Mutations in an antibody Fv modelled against an Enterococcus glutaredoxin domain

A loop glutamine, able to form hydrogen bonds through both its side chain and its backbone, lay at the centre of the site on the target, a glutaredoxin domain-containing protein from Enterococcus. All complexes were computer models, and the binding outcomes were predicted from them rather than measured.

Target sequence: MITLYCKTNCIQCKKTKLFLDAHRIPYIEKNIEEKEEFREEVKLYGFQSVPVLIPNASTGLNPWFGFHADELRKLKQK

Starting antibody Fv: VH: QVQLVQSGAEVKKPGASVKVSCKASGYNSTIGAIHWVRQAPGQGLEWMGYIILLLGITKYNEKFKGKATMTSDTSASTAYMELSSLRSDDTAVYYCARLPGFDFDPETYWGQGTTVTVSS VL: DIVMTQSPSTLSASVGDRVTITCKASQSVDGKVAWYQQKPGKAPKLLISDGSKLESGVPSRFSGSGSGTEFTLTISSLQPDDFATYFCQQNYGSPWTFGQGTKLEIK

Computed backbone of the complex, before any changes:
Amino acid sequence: MITLYCKTNCIQCKKTKLFLDAHRIPYIEKNIEEKEEFREEVKLYGFQSVPVLIPNASTGLNPWFGFHADELRKLKQK
Amino acid sequence: QVQLVQSGAEVKKPGASVKVSCKASGYNSTIGAIHWVRQAPGQGLEWMGYIILLLGITKYNEKFKGKATMTSDTSASTAYMELSSLRSDDTAVYYCARLPGFDFDPETYWGQGTTVTVSS
Amino acid sequence: DIVMTQSPSTLSASVGDRVTITCKASQSVDGKVAWYQQKPGKAPKLLISDGSKLESGVPSRFSGSGSGTEFTLTISSLQPDDFATYFCQQNYGSPWTFGQGTKLEIK
Repeated sequence: MITLYCKTNCIQCKKTKLFLDAHRIPYIEKNIEEKEEFREEVKLYGFQSVPVLIPNASTGLNPWFGFHADELRKLKQK
Repeated sequence: QVQLVQSGAEVKKPGASVKVSCKASGYNSTIGAIHWVRQAPGQGLEWMGYIILLLGITKYNEKFKGKATMTSDTSASTAYMELSSLRSDDTAVYYCARLPGFDFDPETYWGQGTTVTVSS
Repeated sequence: DIVMTQSPSTLSASVGDRVTITCKASQSVDGKVAWYQQKPGKAPKLLISDGSKLESGVPSRFSGSGSGTEFTLTISSLQPDDFATYFCQQNYGSPWTFGQGTKLEIK
């Protein structure tokens, strides 16, 4: 299961969700403004801003931050 | 409170390679992205990519894929960038930096820069 | 790539002047613009992030504003220490890109 850390009024978050939704790729959304625990979870990855996408560990793909179509296309390939 | 110290200047011939180091020190120095930015003589700044020092996760500006290789040694709190197949237009100052984050620990620091000169 | 275009390229001014440097993005960048100061032989220093957020330790005479595709850095009363080159940078889209720079010179 993919985890997507996001916040409200975040254009890159919206673009990432649009891509995932359009390709019917399931994910869990964690809004860092809703719970401090979500903010603390994502800080451990060391990225500087949302969106942060955590692929399923079984894929062997690395986490990233920001909107990156090239990385998102790899999720379609599994 | 993070401090970034880079390796010294290098002079290389075309076709050689060079490995620039960037040692991080200070509180939480191993957490976060280390970005690499170059500045050719008399020119502006150009983002090359980042490495997450603790995890070794990288993202490259597509322009520099194949030219630059970013690695890390977490036990030494050090990021590295190796430039291969050097050409005269690779002559630049290479900086490592923590660039601004908008959602998390927004502390920024720049290394002092490493001058790489490629001449025949 | 998102192109960041600064104007002017060179600006001559006197101590005490109010100066404004403009940066235009080739597309909307969601306010994700930073401003840096660079002196000869030194690394850049962050002044403003997120369009308008003044960084700790930066004098209050510096301010950033703008939205959409147009952003400005303003120095309200120029001091001798402010003669330097200034860069804008977007970190909205990959690759992250910098403006070409504005050299602020003493008149």

The prefixes H: and L: mark the binder's heavy and light chains, and residues without a prefix belong to the target. Numbering is sequential along each chain and follows no antibody scheme.

At the start, that glutamine, Gln48, was hydrogen-bonded to H:His35 and to the backbone of the CDR-H3 loop. CDR-H2 lay across Tyr45, Phe47, Pro63 and Phe65 and reached Asp70 and Glu71, while the light chain met Ile11, Gln12 and Phe65. Each mutant was made from and compared with the working design, the best found up to that point.

(1) Changing H:isoleucine 52 to valine and H:isoleucine 57 to asparagine weakened the modelled interaction. In CDR-H2, H:Ile52 had rested against Phe47, and H:Ile57 against Asn62 and Pro63. The mutant could not be placed reliably on the target. Loss of nonpolar surface was a plausible cause, although the two mutations could not be judged separately.

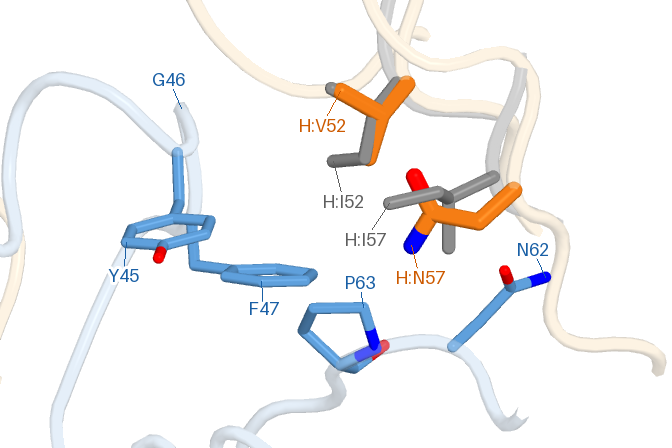
H:Ile52 to valine and H:Ile57 to asparagine, overlaid on the earlier pose, with old side chains gray, new ones orange and target residues, including Phe47 and Pro63, blue. Each close-up shows one of several predicted models, with close polar atoms joined by dashes; the discussion ignores those that don't recur across predictions.

(2) The mutant combining H:leucine 55 to asparagine with H:phenylalanine 102 to leucine was predicted to bind more weakly. H:Leu55 in CDR-H2 had contacted Tyr45, and H:Phe102 in CDR-H3 had shared a backbone hydrogen bond with Gln48. No dependable model emerged to show which change mattered.

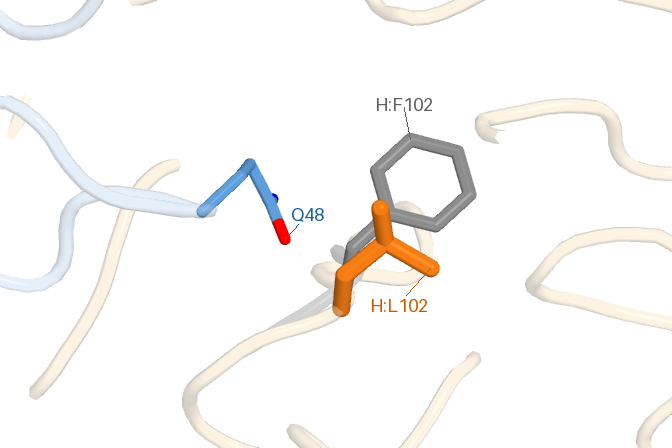
H:Phe102 to leucine, beside Gln48.

(3) Mutating H:phenylalanine 104 to leucine weakened predicted binding. This CDR-H3 residue had sat among Ile32, Val42, Lys43, Gln48, Ser49 and Val50, with its backbone bonded to that of Gln48. A branched side chain may have fitted there less well than the flat ring, but the mutant's placement was too uncertain to confirm this.

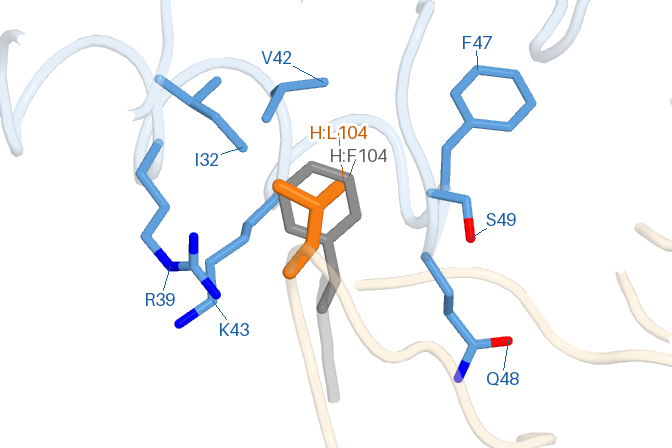
H:Phe104 to leucine, among Ile32, Arg39, Val42, Lys43 and Gln48.

(4) With L:aspartate 30 changed to leucine, the modelled interaction got weaker. The aspartate, in CDR-L1, had lain against Ile11, and the leucine's contacts could not be established. Hydrophobicity alone was apparently not enough at this position, despite the nonpolar neighbour.

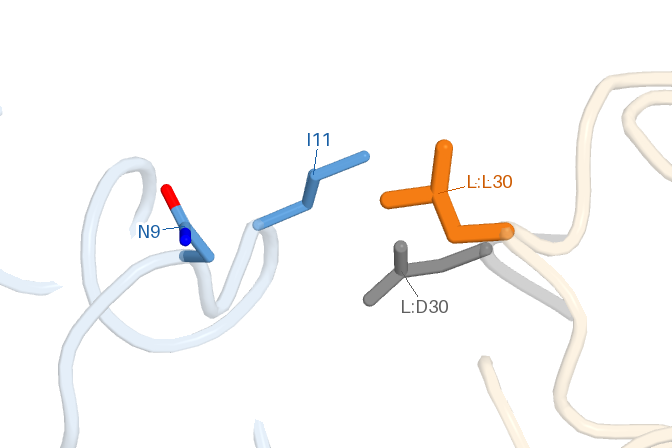
L:Asp30 to leucine, overlaid on the earlier pose near Asn9 and Ile11.

(5) The mutation of L:aspartate 30 to tyrosine gave a design predicted to bind more tightly. L:Tyr30 kept the Ile11 contact and also reached Lys15, lying against it and forming a hydrogen bond. A long aromatic side chain with a polar tip probably suited this mixed surface. Elsewhere, L:Lys32 no longer sat close to the like charge of Lys7, H:Ala33 met Phe65, and H:Ile57 met Phe47. H:Tyr50 exchanged its Phe47 contact for a hydrogen bond to the Phe65 backbone. This mutant became the working design.

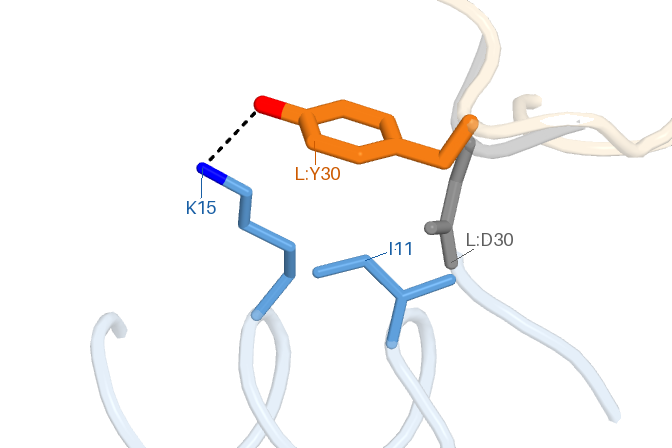
L:Asp30 to tyrosine near Ile11 and Lys15, with the old binder overlaid on the new pose.

(6) Changing H:glycine 101 to asparagine and H:phenylalanine 104 to isoleucine made the modelled interaction far weaker. The glycine backbone had bonded to Ser49, while H:Phe104 had bonded to Gln48 and nestled against Ile32, Arg39, Val42 and their neighbours. The mutant had no trustworthy placement. Losing a flexible glycine, adding a branch near the backbone, or both may have distorted CDR-H3.

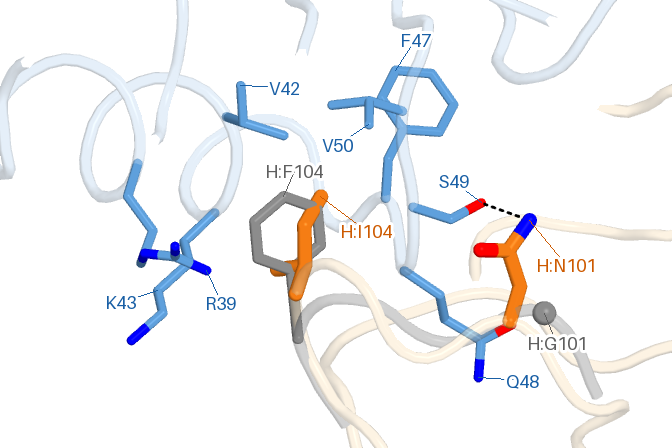
H:Gly101 to asparagine and H:Phe104 to isoleucine, with Arg39, Val42, Gln48 and Ser49.

(7) The mutant carrying H:glycine 32 to glutamine and H:leucine 99 to threonine was predicted to bind more weakly. H:Gly32 in CDR-H1 had made a backbone hydrogen bond with Gly46, whereas glutamine only grazed Gly46 and Gln48. Threonine lost the marginal contact of H:Leu99 with Gln48, and a backbone bond between L:Ser94 and Phe67 also disappeared. The lost hydrogen bonds offered a likely explanation.

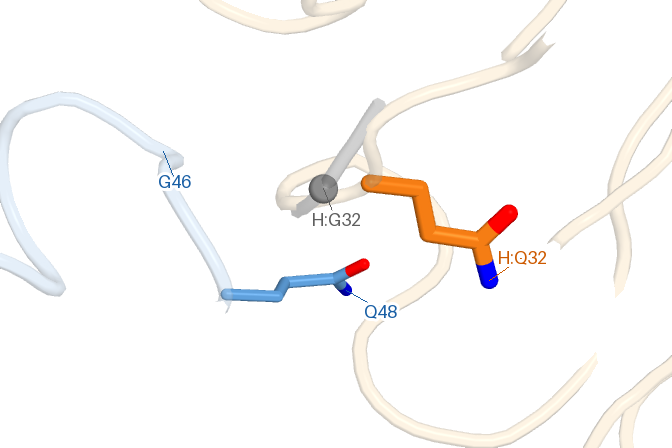
H:Gly32 to glutamine, beside Gly46 and Gln48.

(8) Mutating H:aspartate 105 to glutamate while returning L:tyrosine 30 to aspartate weakened the modelled interaction. Neither acid at H:105 touched the target consistently. L:Asp30 kept Ile11 but lost Lys15, and contacts elsewhere with Phe47, Gln48 and Phe67 fell away. Given mutant 5, the reversion was the likelier cause.

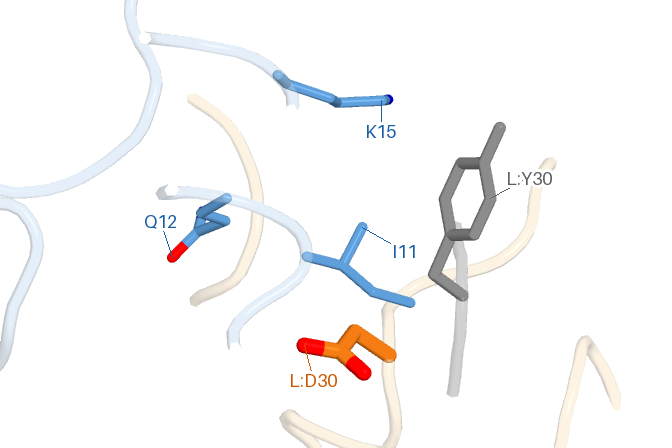
L:Tyr30 to aspartate, with Ile11, Gln12 and Lys15.

(9) The change of H:isoleucine 57 to threonine led to weaker predicted binding. Isoleucine had spanned Phe47 and Pro63, whereas threonine contacted only Asn62. The smaller, more polar side chain seemed unable to cover this hydrophobic patch.

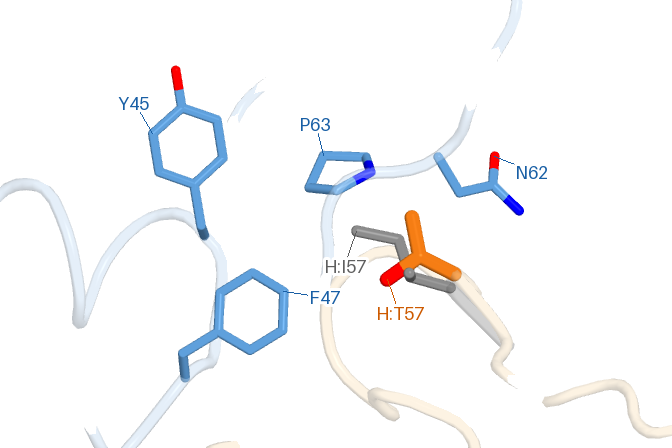
H:Ile57 to threonine, with Tyr45, Phe47, Asn62 and Pro63.

(10) When H:isoleucine 57 was changed to proline, the modelled interaction got weaker. Proline gave up Phe47 and merely brushed Asn62 and Pro63, and the bond between L:Ser94 and Phe67 was lost. Though nonpolar, proline curls back onto its own backbone, so it probably lacked the necessary reach.

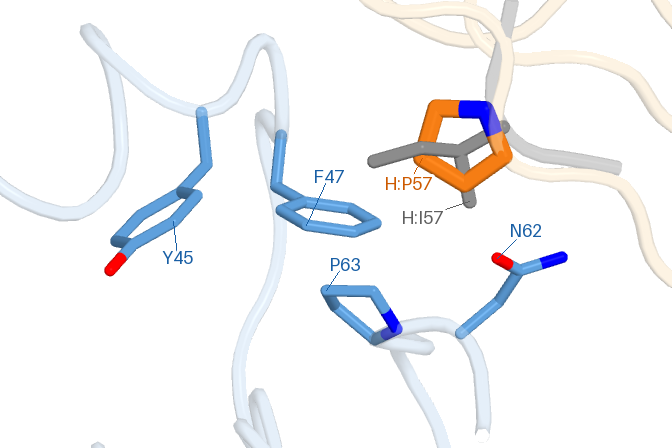
H:Ile57 to proline, with Tyr45, Phe47, Asn62 and Pro63.

(11) The mutant with H:leucine 55 to proline and L:tryptophan 96 to leucine was predicted to bind far more weakly. H:Leu55 had leaned on Tyr45, and L:Trp96 in CDR-L3 on Phe65. Proline may have bent CDR-H2, and leucine offered less surface than tryptophan, but without a reliable complex neither explanation could be checked.

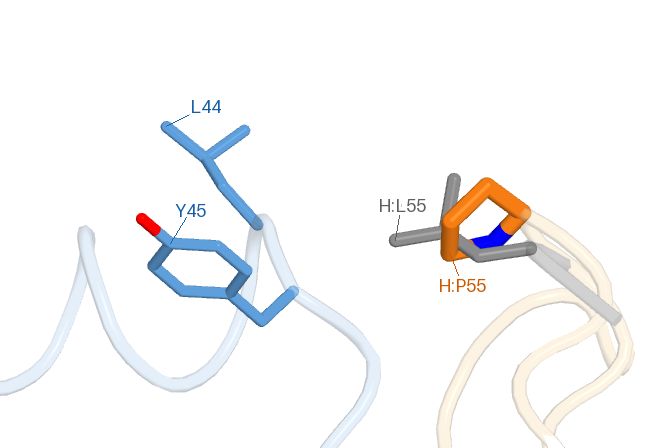
H:Leu55 to proline, beside Leu44 and Tyr45.

(12) Changing H:glycine 101 to arginine weakened the modelled interaction. Arginine lay against Gln48, but the backbone hydrogen bond to Ser49 was gone. Glycine permits backbone angles that other residues disfavor, and that freedom may have been worth more here than an added side-chain contact.

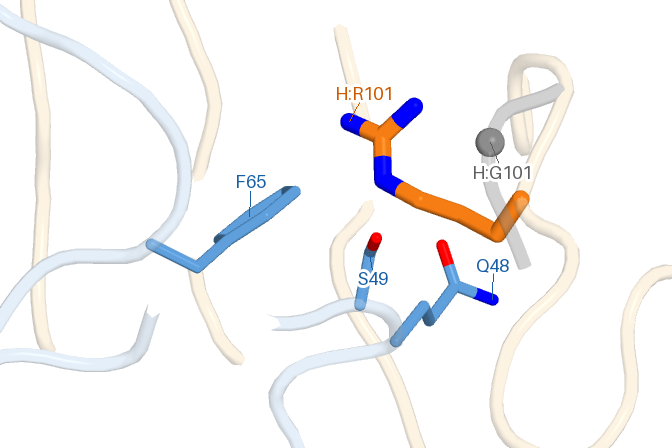
H:Gly101 to arginine, with Gln48, Ser49 and Phe65.

(13) Mutating H:leucine 55 to lysine and H:phenylalanine 104 to alanine left predicted binding about the same. Lysine preserved the Tyr45 contact, presumably through its hydrocarbon stem. Alanine kept none of the ring's extensive contacts or the backbone bond with Gln48, and H:Asp103 lost its bond to Val50. The contacts did not explain why so large a loss was tolerated, and compensation by the lysine was not tested separately. Neither mutation was kept.

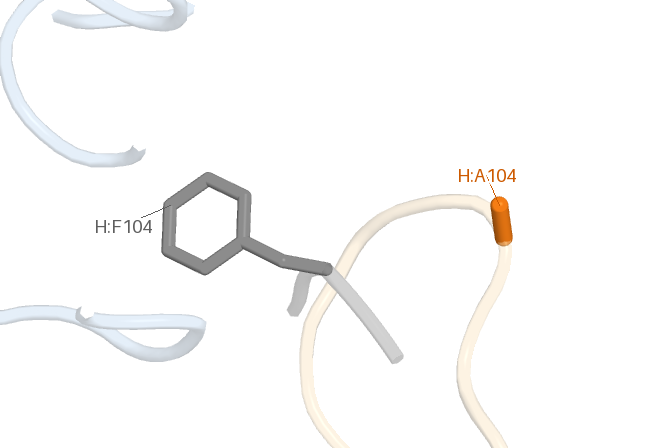
H:Phe104 to alanine, with the old binder overlaid on the new pose and no target residue near enough to draw.

(14) With H:aspartate 103 changed to asparagine and H:phenylalanine 104 to proline, the modelled interaction became far weaker. H:Asp103 had formed a salt bridge with Lys7 and hydrogen bonds to the backbones of Gln48 and Val50, and H:Phe104 had also bonded to Gln48. The mutant could not be positioned with confidence. Asparagine lacks the charge and proline lacks a backbone amide hydrogen, so either could have disrupted this network.

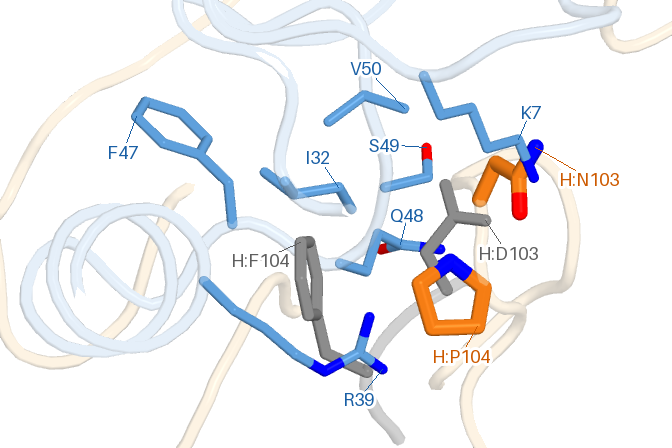
H:Asp103 to asparagine and H:Phe104 to proline, overlaid on the earlier pose near Lys7, Gln48, Ser49 and Val50.

(15) The mutant with H:phenylalanine 102 changed to serine was predicted to bind about as tightly as the working design. Serine kept the contact with Gln48 and added a hydrogen bond to its backbone. H:Pro100 also gained a backbone bond to Gln48, while those from H:Gly101 to Ser49 and H:Phe104 to Gln48 were lost. Gains and losses appeared to cancel, and phenylalanine was retained.

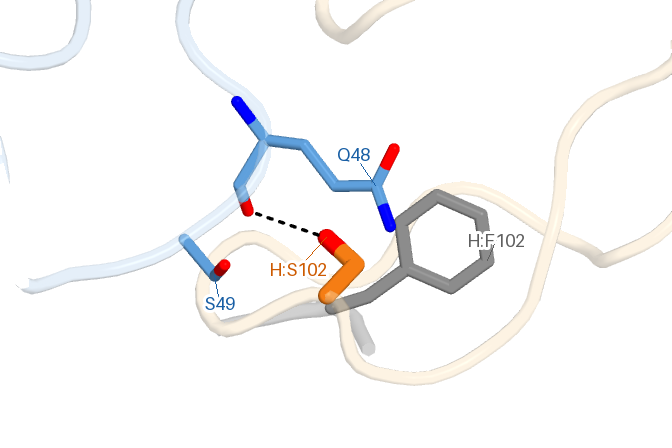
H:Phe102 to serine, beside Gln48 and Ser49.

(16) Mutating H:lysine 59 to glycine made predicted binding far weaker. This CDR-H2 lysine had lain against His68 and Glu71 and formed salt bridges with Asp70 and Glu71, whereas glycine made no lasting contact. H:Tyr50 regained Phe47 but lost its bond to Phe65, H:Ala33 left Phe65, and H:Gly32 lost its bond to Gly46. The charge pairing probably both attracted the target and steadied the neighbouring interface.

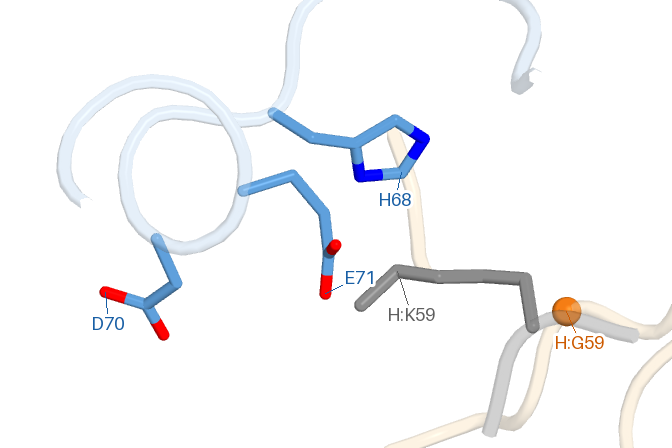
H:Lys59 to glycine, with His68, Asp70 and Glu71.

(17) The combination of H:isoleucine 52 to threonine and L:tryptophan 96 to alanine weakened the modelled interaction. Threonine kept Phe47 but lost Gly46, whose backbone bond passed from H:Gly32 to H:Ala33. L:Ala96 no longer reached Phe65, which also lost its contact with H:Ala33 and its hydrogen bond to H:Tyr50, although that tyrosine picked up Phe47. Poorer coverage of Phe65 may have contributed, but neither mutation was isolated.

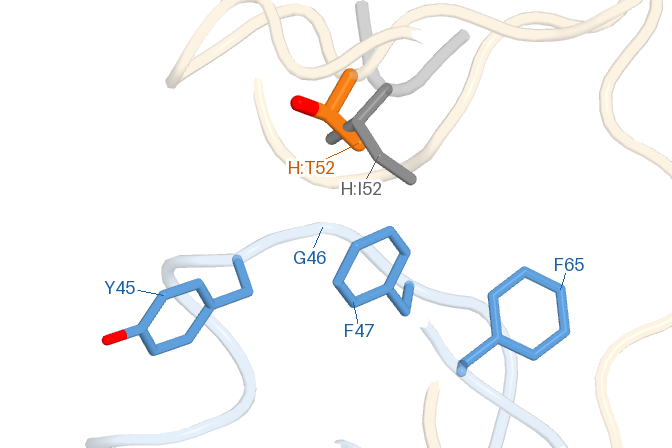
H:Ile52 to threonine, with Tyr45, Gly46, Phe47 and Phe65.

(18) The mutant carrying H:leucine 54 to glutamine and L:lysine 32 to tyrosine was predicted to bind more tightly. H:Leu54 in CDR-H2 had only skimmed Leu44, and glutamine made no consistent contact. In CDR-L1, lysine had scarcely reached Ile11 and Gln12, whereas tyrosine lay against both and hydrogen-bonded to the Gln12 backbone. L:Tyr92 gave up Ile11, and H:Gly32 lost its bond to Gly46. The new contacts suggested the tyrosine as the source of the gain, though its effect could not be separated from the glutamine's. Both mutations were kept.

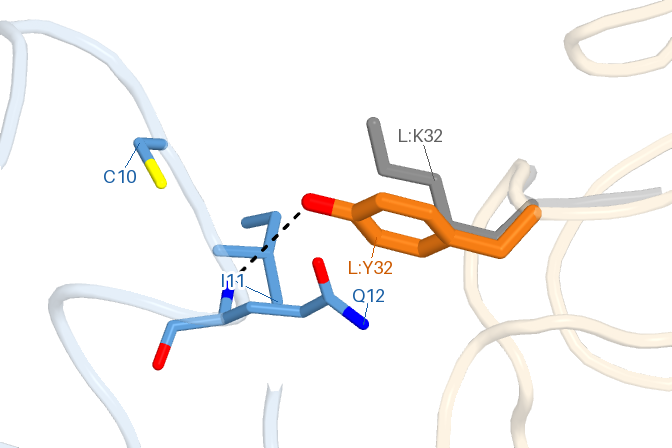
L:Lys32 to tyrosine, with Cys10, Ile11 and Gln12.

Mutant 18 was the best design overall, differing from the start by L:aspartate 30 to tyrosine, L:lysine 32 to tyrosine and H:leucine 54 to glutamine. It was predicted to bind far more tightly than the starting Fv, and its interface was modelled with moderate confidence.

Final sequence: VH: QVQLVQSGAEVKKPGASVKVSCKASGYNSTIGAIHWVRQAPGQGLEWMGYIILQLGITKYNEKFKGKATMTSDTSASTAYMELSSLRSDDTAVYYCARLPGFDFDPETYWGQGTTVTVSS VL: DIVMTQSPSTLSASVGDRVTITCKASQSVYGYVAWYQQKPGKAPKLLISDGSKLESGVPSRFSGSGSGTEFTLTISSLQPDDFATYFCQQNYGSPWTFGQGTKLEIK

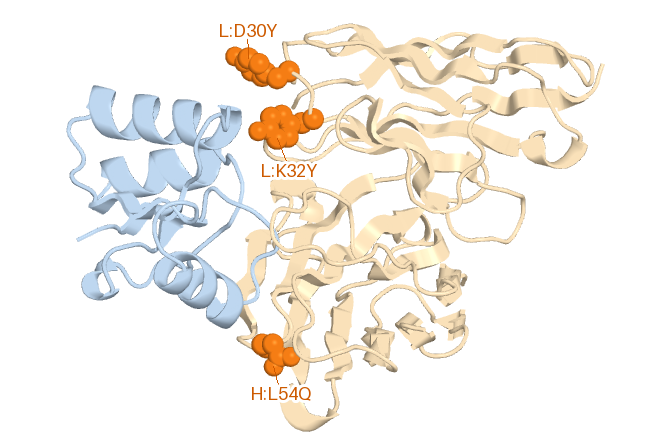
The whole final complex, with the target pale blue, the binder pale orange and side chains that differ from the start as orange spheres.

Taken together, the predictions favored aromatic side chains with hydrogen-bonding tips against the target helix bearing Ile11, Gln12 and Lys15. Tyrosine did better than aspartate at L:30, where leucine did worse, and tyrosine at L:32 was favored in combination with H:Gln54. They also favored a long, positive side chain at H:59, facing Asp70 and Glu71. Over Phe47, Pro63 and Phe65 they preferred bulky nonpolar residues, most clearly H:Ile57 and, on the evidence of paired mutations, H:Ile52 and L:Trp96.

Around Gln48 and Ser49, the models favored a CDR-H3 able to keep its backbone hydrogen bonds, with glycine at H:101 and probably aspartate at H:103 opposite Lys7. H:102 tolerated serine. Phenylalanine was preferred to leucine at H:104, yet the ring was dispensable when alanine came with H:Lys55. The changes to avoid, on these predictions, were removing the H:59 side chain, shortening H:57, and placing branched aliphatic residues at H:104. Every mutant that introduced proline into a contacting loop was also predicted to bind more weakly.